Client: The target is a MIP18 family-like domain-containing protein from Planctomycetota, possibly just one domain of it.
Its sequence: MSDETTPQADPTTTPEATQGPDQEDILTALKAVKDPEIGVNIVDLGLIYAVQTREGEVDVEMTLTTPACPAGPQILGEATQVIESLQGVSKANVKLVMSPPWSPDRMSEDARDELGMF
My starting antibody Fv: VH: QVQLPESGPRLVKPSETLSLTCSVSGESISSGEYSWTWIRQHPGKGLEWIGNILRLGITRYSPSLKTRLTISIDTSKNQFYLRLNSATAADTAVYYCARDSFELDDDGYAHQVIAVWGQGTTVTVSS VL: DIVMTQSPLSLPVTPGEPASISCRSSQSLLDTSGYSQLDWYLQKPGQSPQLLIYLVSNRYSGVPDRFSGSGSGTYFTLKISRVEAEDVGVYYCMQDLQIPYTFGQGTKVEIK

Predicted starting complex, target first:
């Protein structure tokens, strides 16, 4: 059943080993990073504003729940490292953005349930 | 006043496992804005980055060493470790542990720098 | 792997004179943020490496202002405006654009 005329499709050539992560993979990885004051991961908090991938680089725009969050260095650092640990990623460019300001409306339904918000 | 003393056997026989400990003092290894790094320096040659680990246990390894390499962390002991299997003479080096920290640039991007280094420990792989 | 090539490999200097070290990468170190991921380290005799400059031109805390860095893309320069006796040692450039992070082979600076 193998086809040697195309660079394709045999059971031993699972493409994940040679491809970088897609946006869903990156967002899933970022769920390991929590805001230490709130105890909720940064994806469910709605801190991730944009994710783009290109040629083994990942660009992330993200924010913090407050402009002077004392956990900022920790959160940005962990986000960078988590993304750079993914197979196929050579560099993560994590940018702190302040506009638009974060609001609780950005939290996922799961995060609101966890914090008792409705 | 962070200090990063390295420790472990100074002589390792070929085919055995090279094992080192970095004992972090002056701060908690659980301070999450840092990653913890191993670097080595070969005799008469330059520096080689080995890999690093976050407090969360997530690792990044140099591809050339990845199949033999384990970096681990024990936050309760404030230590992180290097284990390199199947040692050869090419693994003879001074081994440094280090702490990476994050710096923001003018545009708000986070950049990693290897700013705090241990004093280094020499490991010889020889019969 | 990105190969980092330094020049010169040995640099005898006279105190009070300027010194210059170059570093070339086998591919561009420019990231999508517009910064080149290039750092400089000094290893003084008998010591661990110490960070001098990060992101091409930013002096690390405590580094004297006689040290400066410049460059972009694939070519970078570390300059010492007035060499002092304490500046002897081996200087390394390092790229941290992608793993494995790689160092130049080093430039040994020593007093004539």
């Amino acid at each position: 059943m193998s086809d040697e005329t195309t660079p394709q499709a045999d059971p031993t050539t699972t493409p994940e080993a040679t491809q970088g992560p897609d946006q869903e993979d990156i967002l899933t990885a970022l769920k390991a990073v929590k805001d230490p004051e709130i105890g909720v991961n940064i994806v469910d908090l709605g801190l991730i504003y944009a994710v783009q991938t290109r040629e083994g680089e990942v660009d992330v725009e993200m924010t913090l729940t407050t402009p002077a969050c004392p956990a900022g260095p920790q959160i940005l650092g962990e986000a960078t490292q988590v993304i750079e640990s993914l197979q196929g990623v050579s560099k993560a460019n994590v940018k702190l953005v302040m506009s638009p300001p974060w609001s609780p409306d950005r939290m996922s339904e799961d995060a609101r349930d966890e914090l008792g918000m409705f | 006043q962070v200090q990063l003393p390295e420790s472990g056997p100074r002589l390792v026989k070929p085919s055995e496992t090279l094992s080192l400990t970095c004992s972090v003092s002056g701060e908690s290894i659980s301070s999450g804005e840092y990653s913890w790094t191993w670097i080595r320096q070969h005799p008469g040659k330059g520096l080689e980055w080995i890999g690093n680990i976050l407090r969360l246990g997530i690792t990044r390894y140099s591809p050339s060493l990845k199949t033999r390499l384990t970096i681990s962390i024990d936050t309760s002991k404030n230590q992180f470790y290097l284990r390199l299997n199947s040692a050869t003479a090419a693994d003879t080096a001074v081994y440094y542990c280090a702490r990476d920290s994050f710096e923001l640039d003018d545009d708000g991007y986070a950049h990693q720098v290897i700013a705090v280094w241990g004093q280094g420990t020499t490991v010889t792989v020889s019969s | 792997d990105i190969v980092m090539t330094q020049s010169p490999l040995s640099l005898p200097v006279t105190p009070g004179e300027p010194a210059s070290i170059s570093c070339r990468s086998s591919q561009s170190l420019l990231d999508t943020s517009g910064y080149s991921q290039l750092d400089w380290y000094l290893q003084k005799p008998g010591q661990s490496p110490q960070l001098l400059i990060y992101l091409v031109s930013n002096r690390y805390s405590g580094v004297p202002d006689r040290f400066s860095g410049s460059g972009s893309g694939t070519y970078f320069t570390l300059k010492i405006s007035r060499v002092e006796a304490e500046d002897v040692g081996v200087y390394y450039c390092m790229q941290d654009l992608q793993i494995p992070y790689t160092f130049g082979q080093g430039t040994k600076v020593e007093i004539k």
Where is the site?

Consultant: Numbering each chain sequentially, it centers on the target's helix from P73 to S85 and its strand from K91 to L96. VH covers the helix and pairs with the strand's backbone, while VL sits near K91 and N93. The structures are models, so every effect on binding is a prediction, not a measurement.

Client: What does E to G at position 33 of VH do?

Consultant: It is predicted to boost binding, and this variant becomes the incumbent. In CDR-H1, E33 rests against target P73. Glycine only grazes target Q74 and E78, while VH L104 takes up P73. Removing a side chain may let the loops settle better.

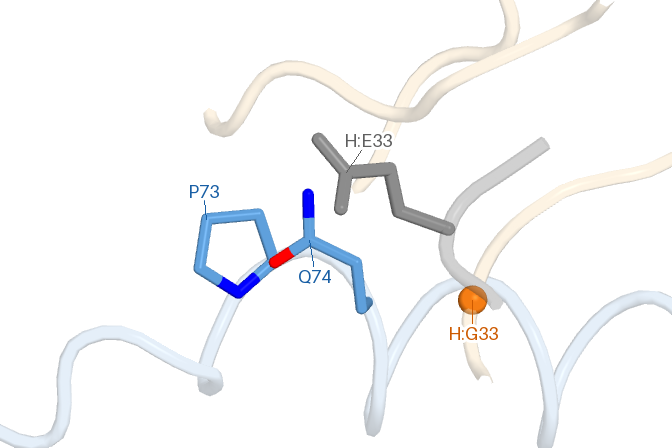
VH E to G at position 33 near target P73 and Q74, with the old side chain gray, the new orange and target residues blue. Each close-up shows one of several predicted models, with close polar atoms joined by dashes; the discussion ignores those that don't recur across predictions.

Client: And in VH, R to Q at position 55 with Q to N at position 112?

Consultant: Predicted affinity falls, so the incumbent stays. R55 in CDR-H2 forms a salt bridge with target E78, which neutral glutamine loses. That is the likelier cause, since either residue at 112 only brushes target Q81.

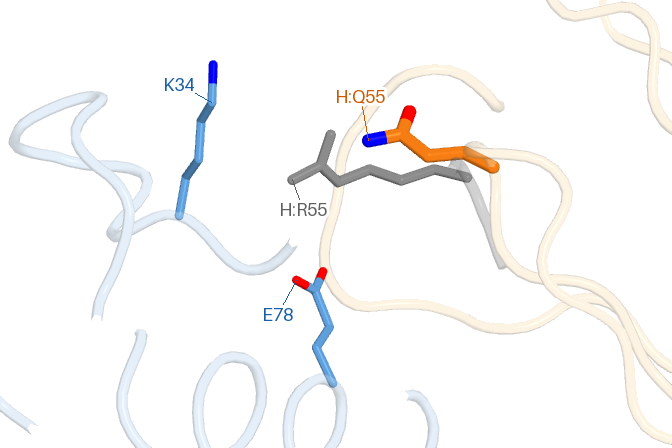
VH R to Q at position 55, with target K34 and E78.

Client: What about VH N to K at position 52 and Q to Y at position 112?

Consultant: The pair is predicted to diminish binding sharply and is dropped. Neither original residue makes much target contact. Larger replacements might crowd the interface, but no reliable placement emerges to show it.

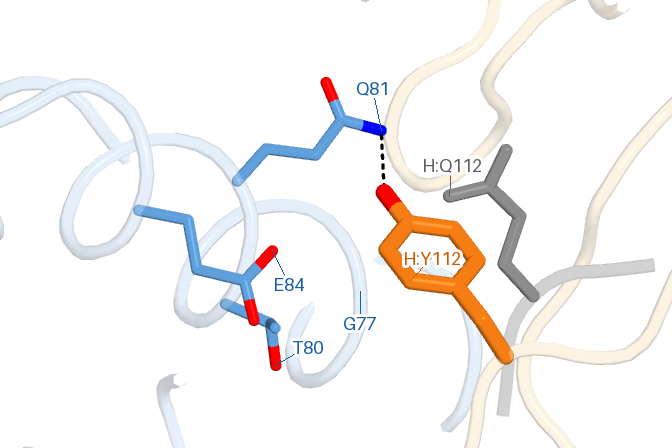
VH Q to Y at position 112, with target G77, T80, Q81 and E84.

Client: How about VH L to I at position 56 and L to S at position 104?

Consultant: They are predicted to be harmful and are not kept. I56 only skims target A32 and E78. In CDR-H3, L104 lies against target P73 and L76, and small, polar serine gives up both, plausibly costing hydrophobic contact.

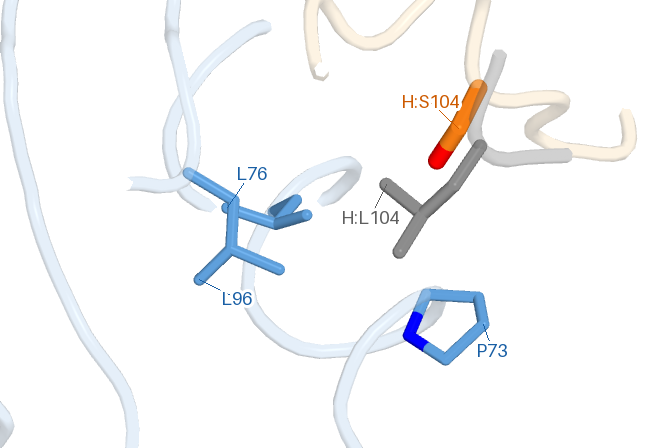
VH L to S at position 104, with target P73, L76 and L96.

Client: Take VH S to R at position 35, F to W at position 102 and Y to G at position 109.

Consultant: Predicted affinity falls steeply, so the incumbent holds. In it, S35 grazes target Q81, F102 covers G77 and Q81, and Y109 lies along N93, V94 and K95. The variant cannot be placed confidently, leaving added bulk and the lost ring both suspect.

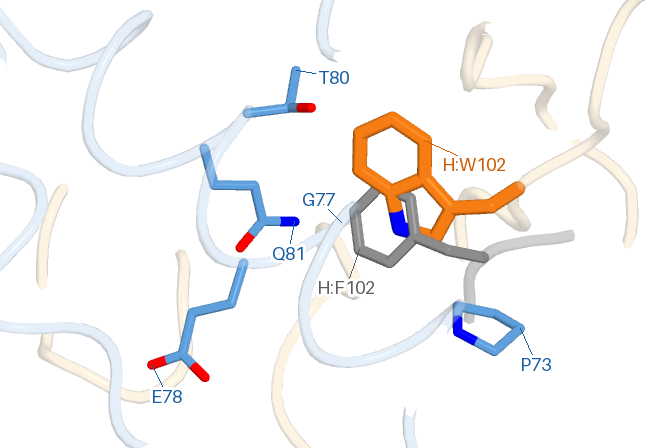
VH F to W at position 102, with target P73, G77, E78, T80 and Q81.

Client: What of VH G to E at position 32 and G to R at position 33?

Consultant: These are predicted to diminish binding, and both glycines stay. E32 finds no partner. R33 forms a salt bridge with target E78, hydrogen-bonds to K34's backbone and contacts P36, Q74 and I75, but VH L104 loses target L76. The new contacts may not repay the lost glycine flexibility.

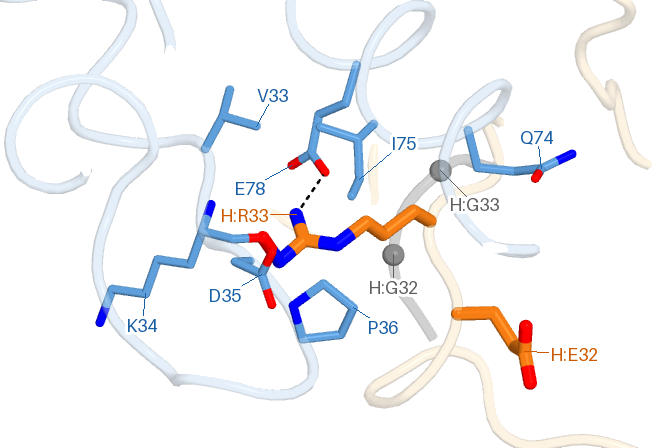
VH G to R at position 33 and G to E at position 32, with target K34, P36, Q74, I75 and E78.

Client: And VH D to S at position 107 with VL T to N at position 32?

Consultant: They are predicted to be harmless, without displacing the incumbent. VH 107 stays peripheral. In CDR-L1, position 32 trades target R54 and a hydrogen bond to N93 for contacts with E57 and D59, apparently an even exchange.

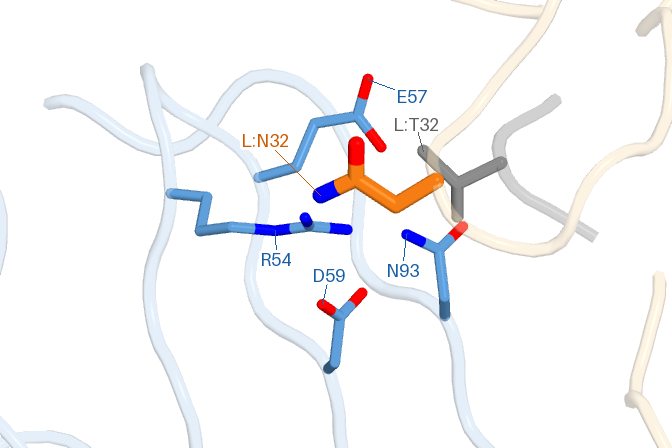
VL T to N at position 32, with target R54, E57, D59 and N93.

Client: Consider VH N to D at position 52 and L to V at position 54, plus VL T to I at position 32.

Consultant: Predicted affinity is about level, and the incumbent remains. VH D52 makes no lasting contact, and V54 still meets target Q81. VL I32 keeps target R54 but loses the hydrogen bond to N93, which seems dispensable. VH L104 also loses its contacts without evident cost.

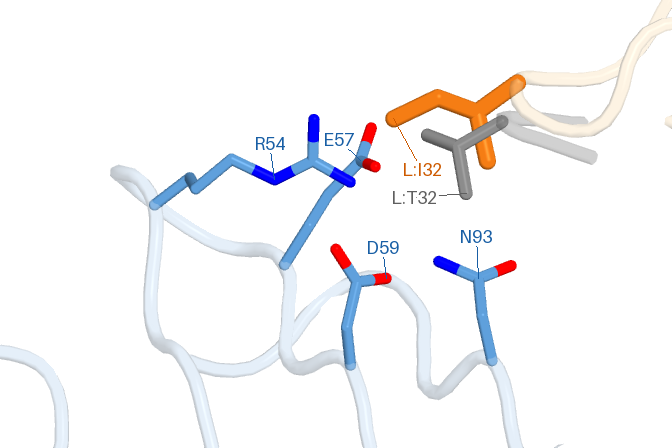
VL T to I at position 32, with target R54, E57, D59 and N93.

Client: What about VH F to M at position 102 and L to S at position 104?

Consultant: This variant is predicted to diminish binding and is set aside. Methionine leaves target G77 and Q81 for L76, and serine keeps only a glancing contact with L76. A flat ring may suit the exposed helix surface at G77, though either edit could be responsible.

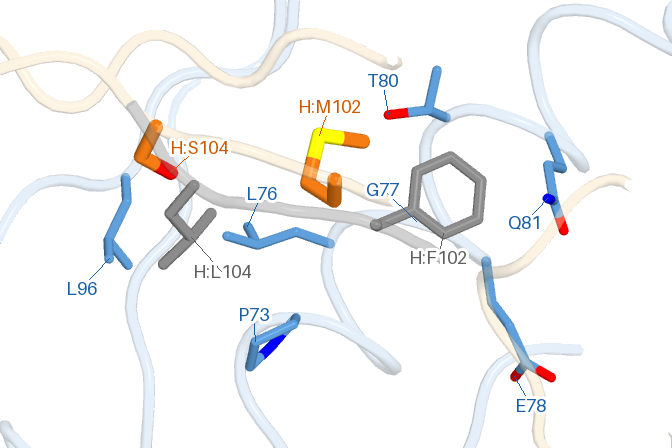
VH F to M at position 102 and L to S at position 104, with target P73, L76, G77 and Q81.

Client: And VH L to M at position 56 and A to P at position 110, with VL S to N at position 36?

Consultant: Predicted affinity rises, and all three enter the incumbent. VH M56 reaches target A32 and E78, which leucine does not. P110 adds target G77 to alanine's contact with L76 and may stiffen CDR-H3. VL 36 has no stable contact either way, and no edit can claim sole credit.

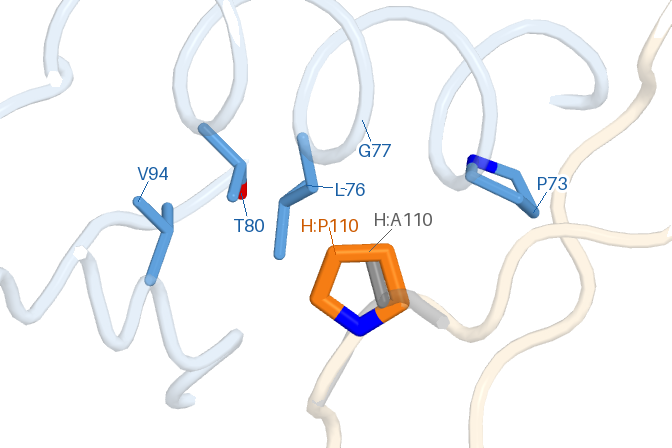
VH A to P at position 110, with target P73, L76, G77, T80 and V94.

Client: How about VH Y to P at position 34, S to G at position 35 and N to G at position 52?

Consultant: The set is predicted to be very harmful and is discarded. Y34's contact with target Q74 disappears, as do light contacts from 35 and 52 to Q81. VH R60 also loses its hydrogen bond to Q81, suggesting these residues help position their neighbors.

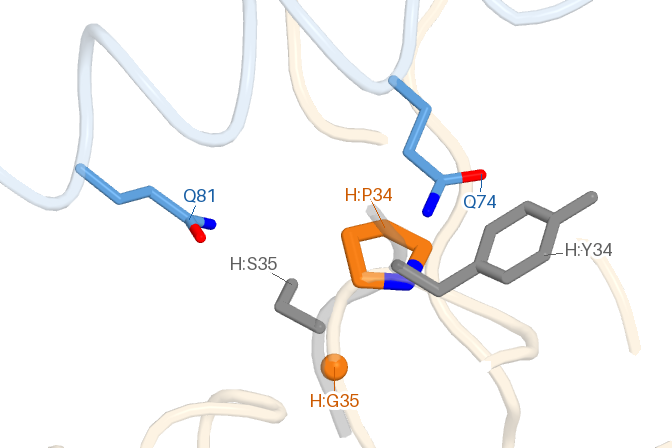
VH Y to P at position 34 and S to G at position 35, with target Q74 and Q81.

Client: What do VH G to Y at position 33 and P to G at position 110 do?

Consultant: Predicted affinity falls a long way, so neither is kept. Tyrosine gains target P36 and presses on Q74 and E78, but glycine abandons L76 and G77, and the antibody shifts. Bulk at 33, looseness at 110 or both could explain it.

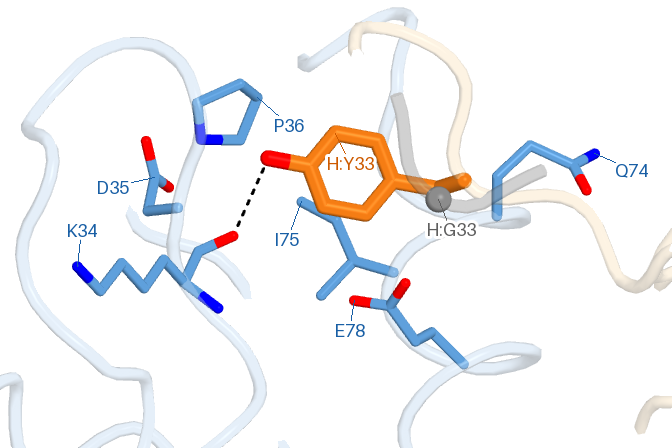
VH G to Y at position 33, with target K34, P36, Q74 and E78.

Client: And VH Q to L at position 112?

Consultant: It is predicted to be helpful and joins the incumbent. Glutamine brushes target Q81, whereas leucine makes no persistent target contact, so the contacts do not explain the gain.

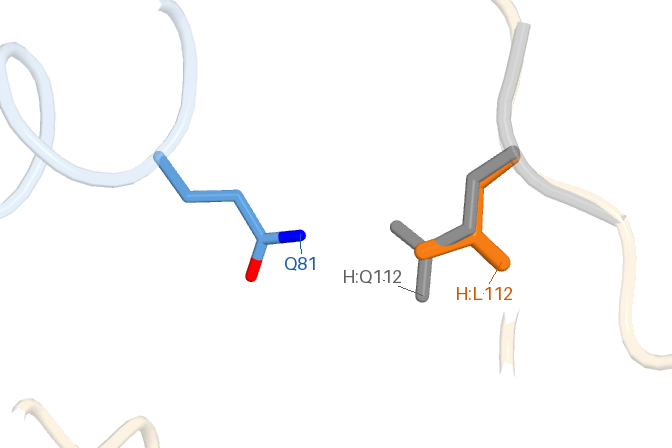
VH Q to L at position 112, with target Q81.

Client: What about VL Y to F at position 60?

Consultant: Predicted affinity barely moves, and tyrosine stays. Neither ring engages the target from this CDR-L2 position, so the hydroxyl seems unimportant.

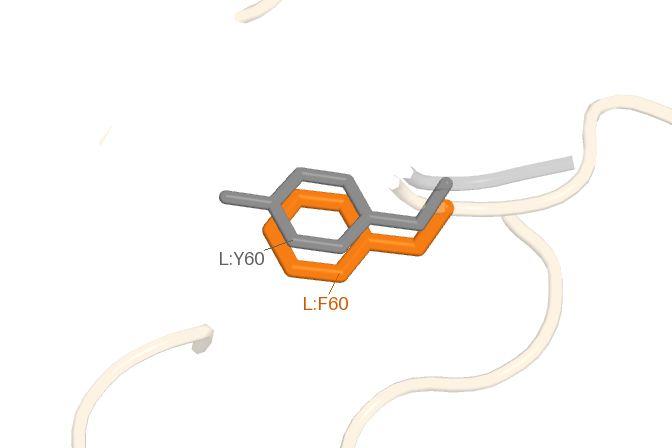
VL Y to F at position 60, with no target residue close enough to draw.

Client: And VH S to D at position 101 with E to K at position 103?

Consultant: The pair is predicted to boost binding and is carried forward. Position 101 grazes target Q74 before and after, and 103 has no steady partner. The contacts offer no explanation.

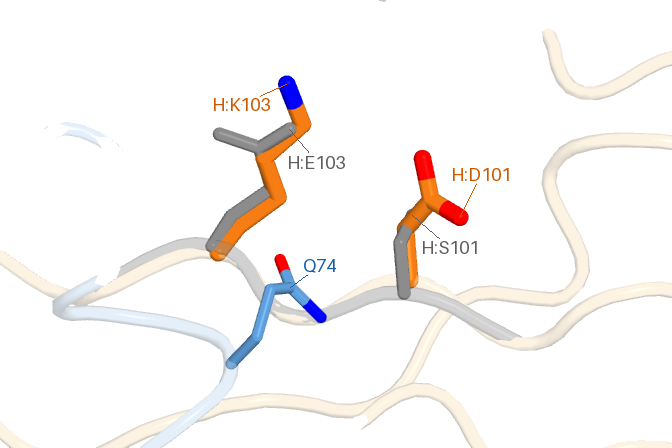
VH S to D at position 101 and E to K at position 103, with target Q74.

Client: What of VH Y to W at position 34, D to L at position 101 and Y to R at position 109?

Consultant: They are predicted to diminish binding greatly, leaving the incumbent in place. W34's backbone hydrogen-bonds to target Q74, but L101 drifts from it. R109 gives up target N93 and V94 and brings positive charge beside K95, a likely repulsion. VH S35 and R60 also lose hydrogen bonds to target Q81.

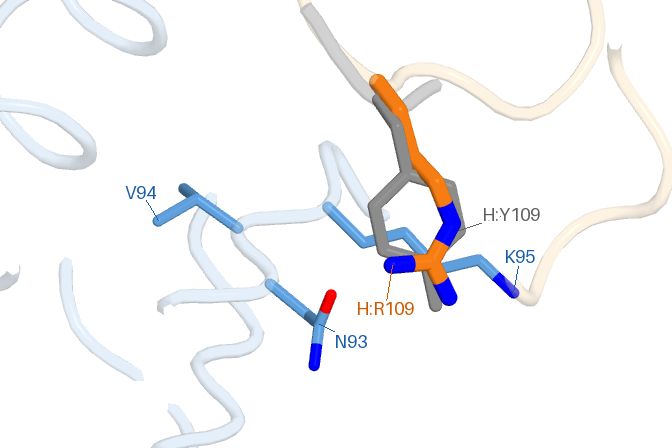
VH Y to R at position 109, with target N93, V94 and K95.

Client: Which design is best overall?

Consultant: The incumbent, with VH G33, M56, D101, K103, P110 and L112 and VL N36. Its predicted binding is far better than the starting design's, and its interface is confidently modeled.
Its sequence: VH: QVQLPESGPRLVKPSETLSLTCSVSGESISSGGYSWTWIRQHPGKGLEWIGNILRMGITRYSPSLKTRLTISIDTSKNQFYLRLNSATAADTAVYYCARDDFKLDDDGYPHLVIAVWGQGTTVTVSS VL: DIVMTQSPLSLPVTPGEPASISCRSSQSLLDTSGYNQLDWYLQKPGQSPQLLIYLVSNRYSGVPDRFSGSGSGTYFTLKISRVEAEDVGVYYCMQDLQIPYTFGQGTKVEIK

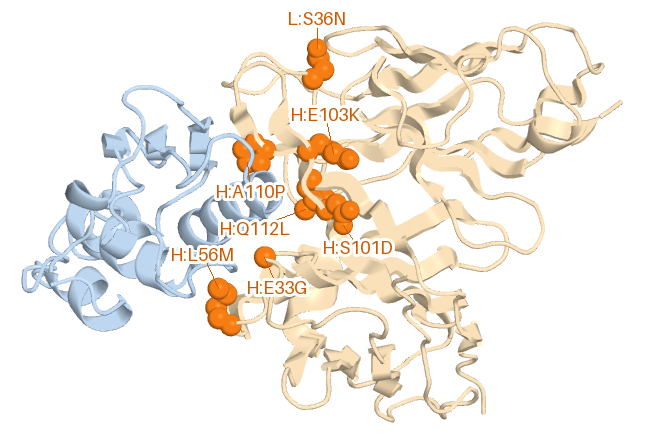
The final complex, with the target pale blue, the binder pale orange and side chains that differ from the start as orange spheres.

Client: So what does this target want from a binder?

Consultant: The predictions favor nonpolar cover from VH F102, L104 and P110 over target P73, L76 and G77, with VH M56 reaching A32. They favor VH arginines at 55 and 60 opposite target E78 and E84, and hydrogen bonds from VH S35, N52 and R60 to target Q81. Along the target's strand, they favor aromatic VH Y109 and backbone pairing between VH G108 and L96, with VL D31 meeting K91 and VL 32 tolerating change.

Elsewhere in VH, they favor glycine at 33 and leucine at 112. They argue against bulk at 33, serine at 104, losing the charge at 55 and placing positive charge beside target K95, though each warning comes from combined edits.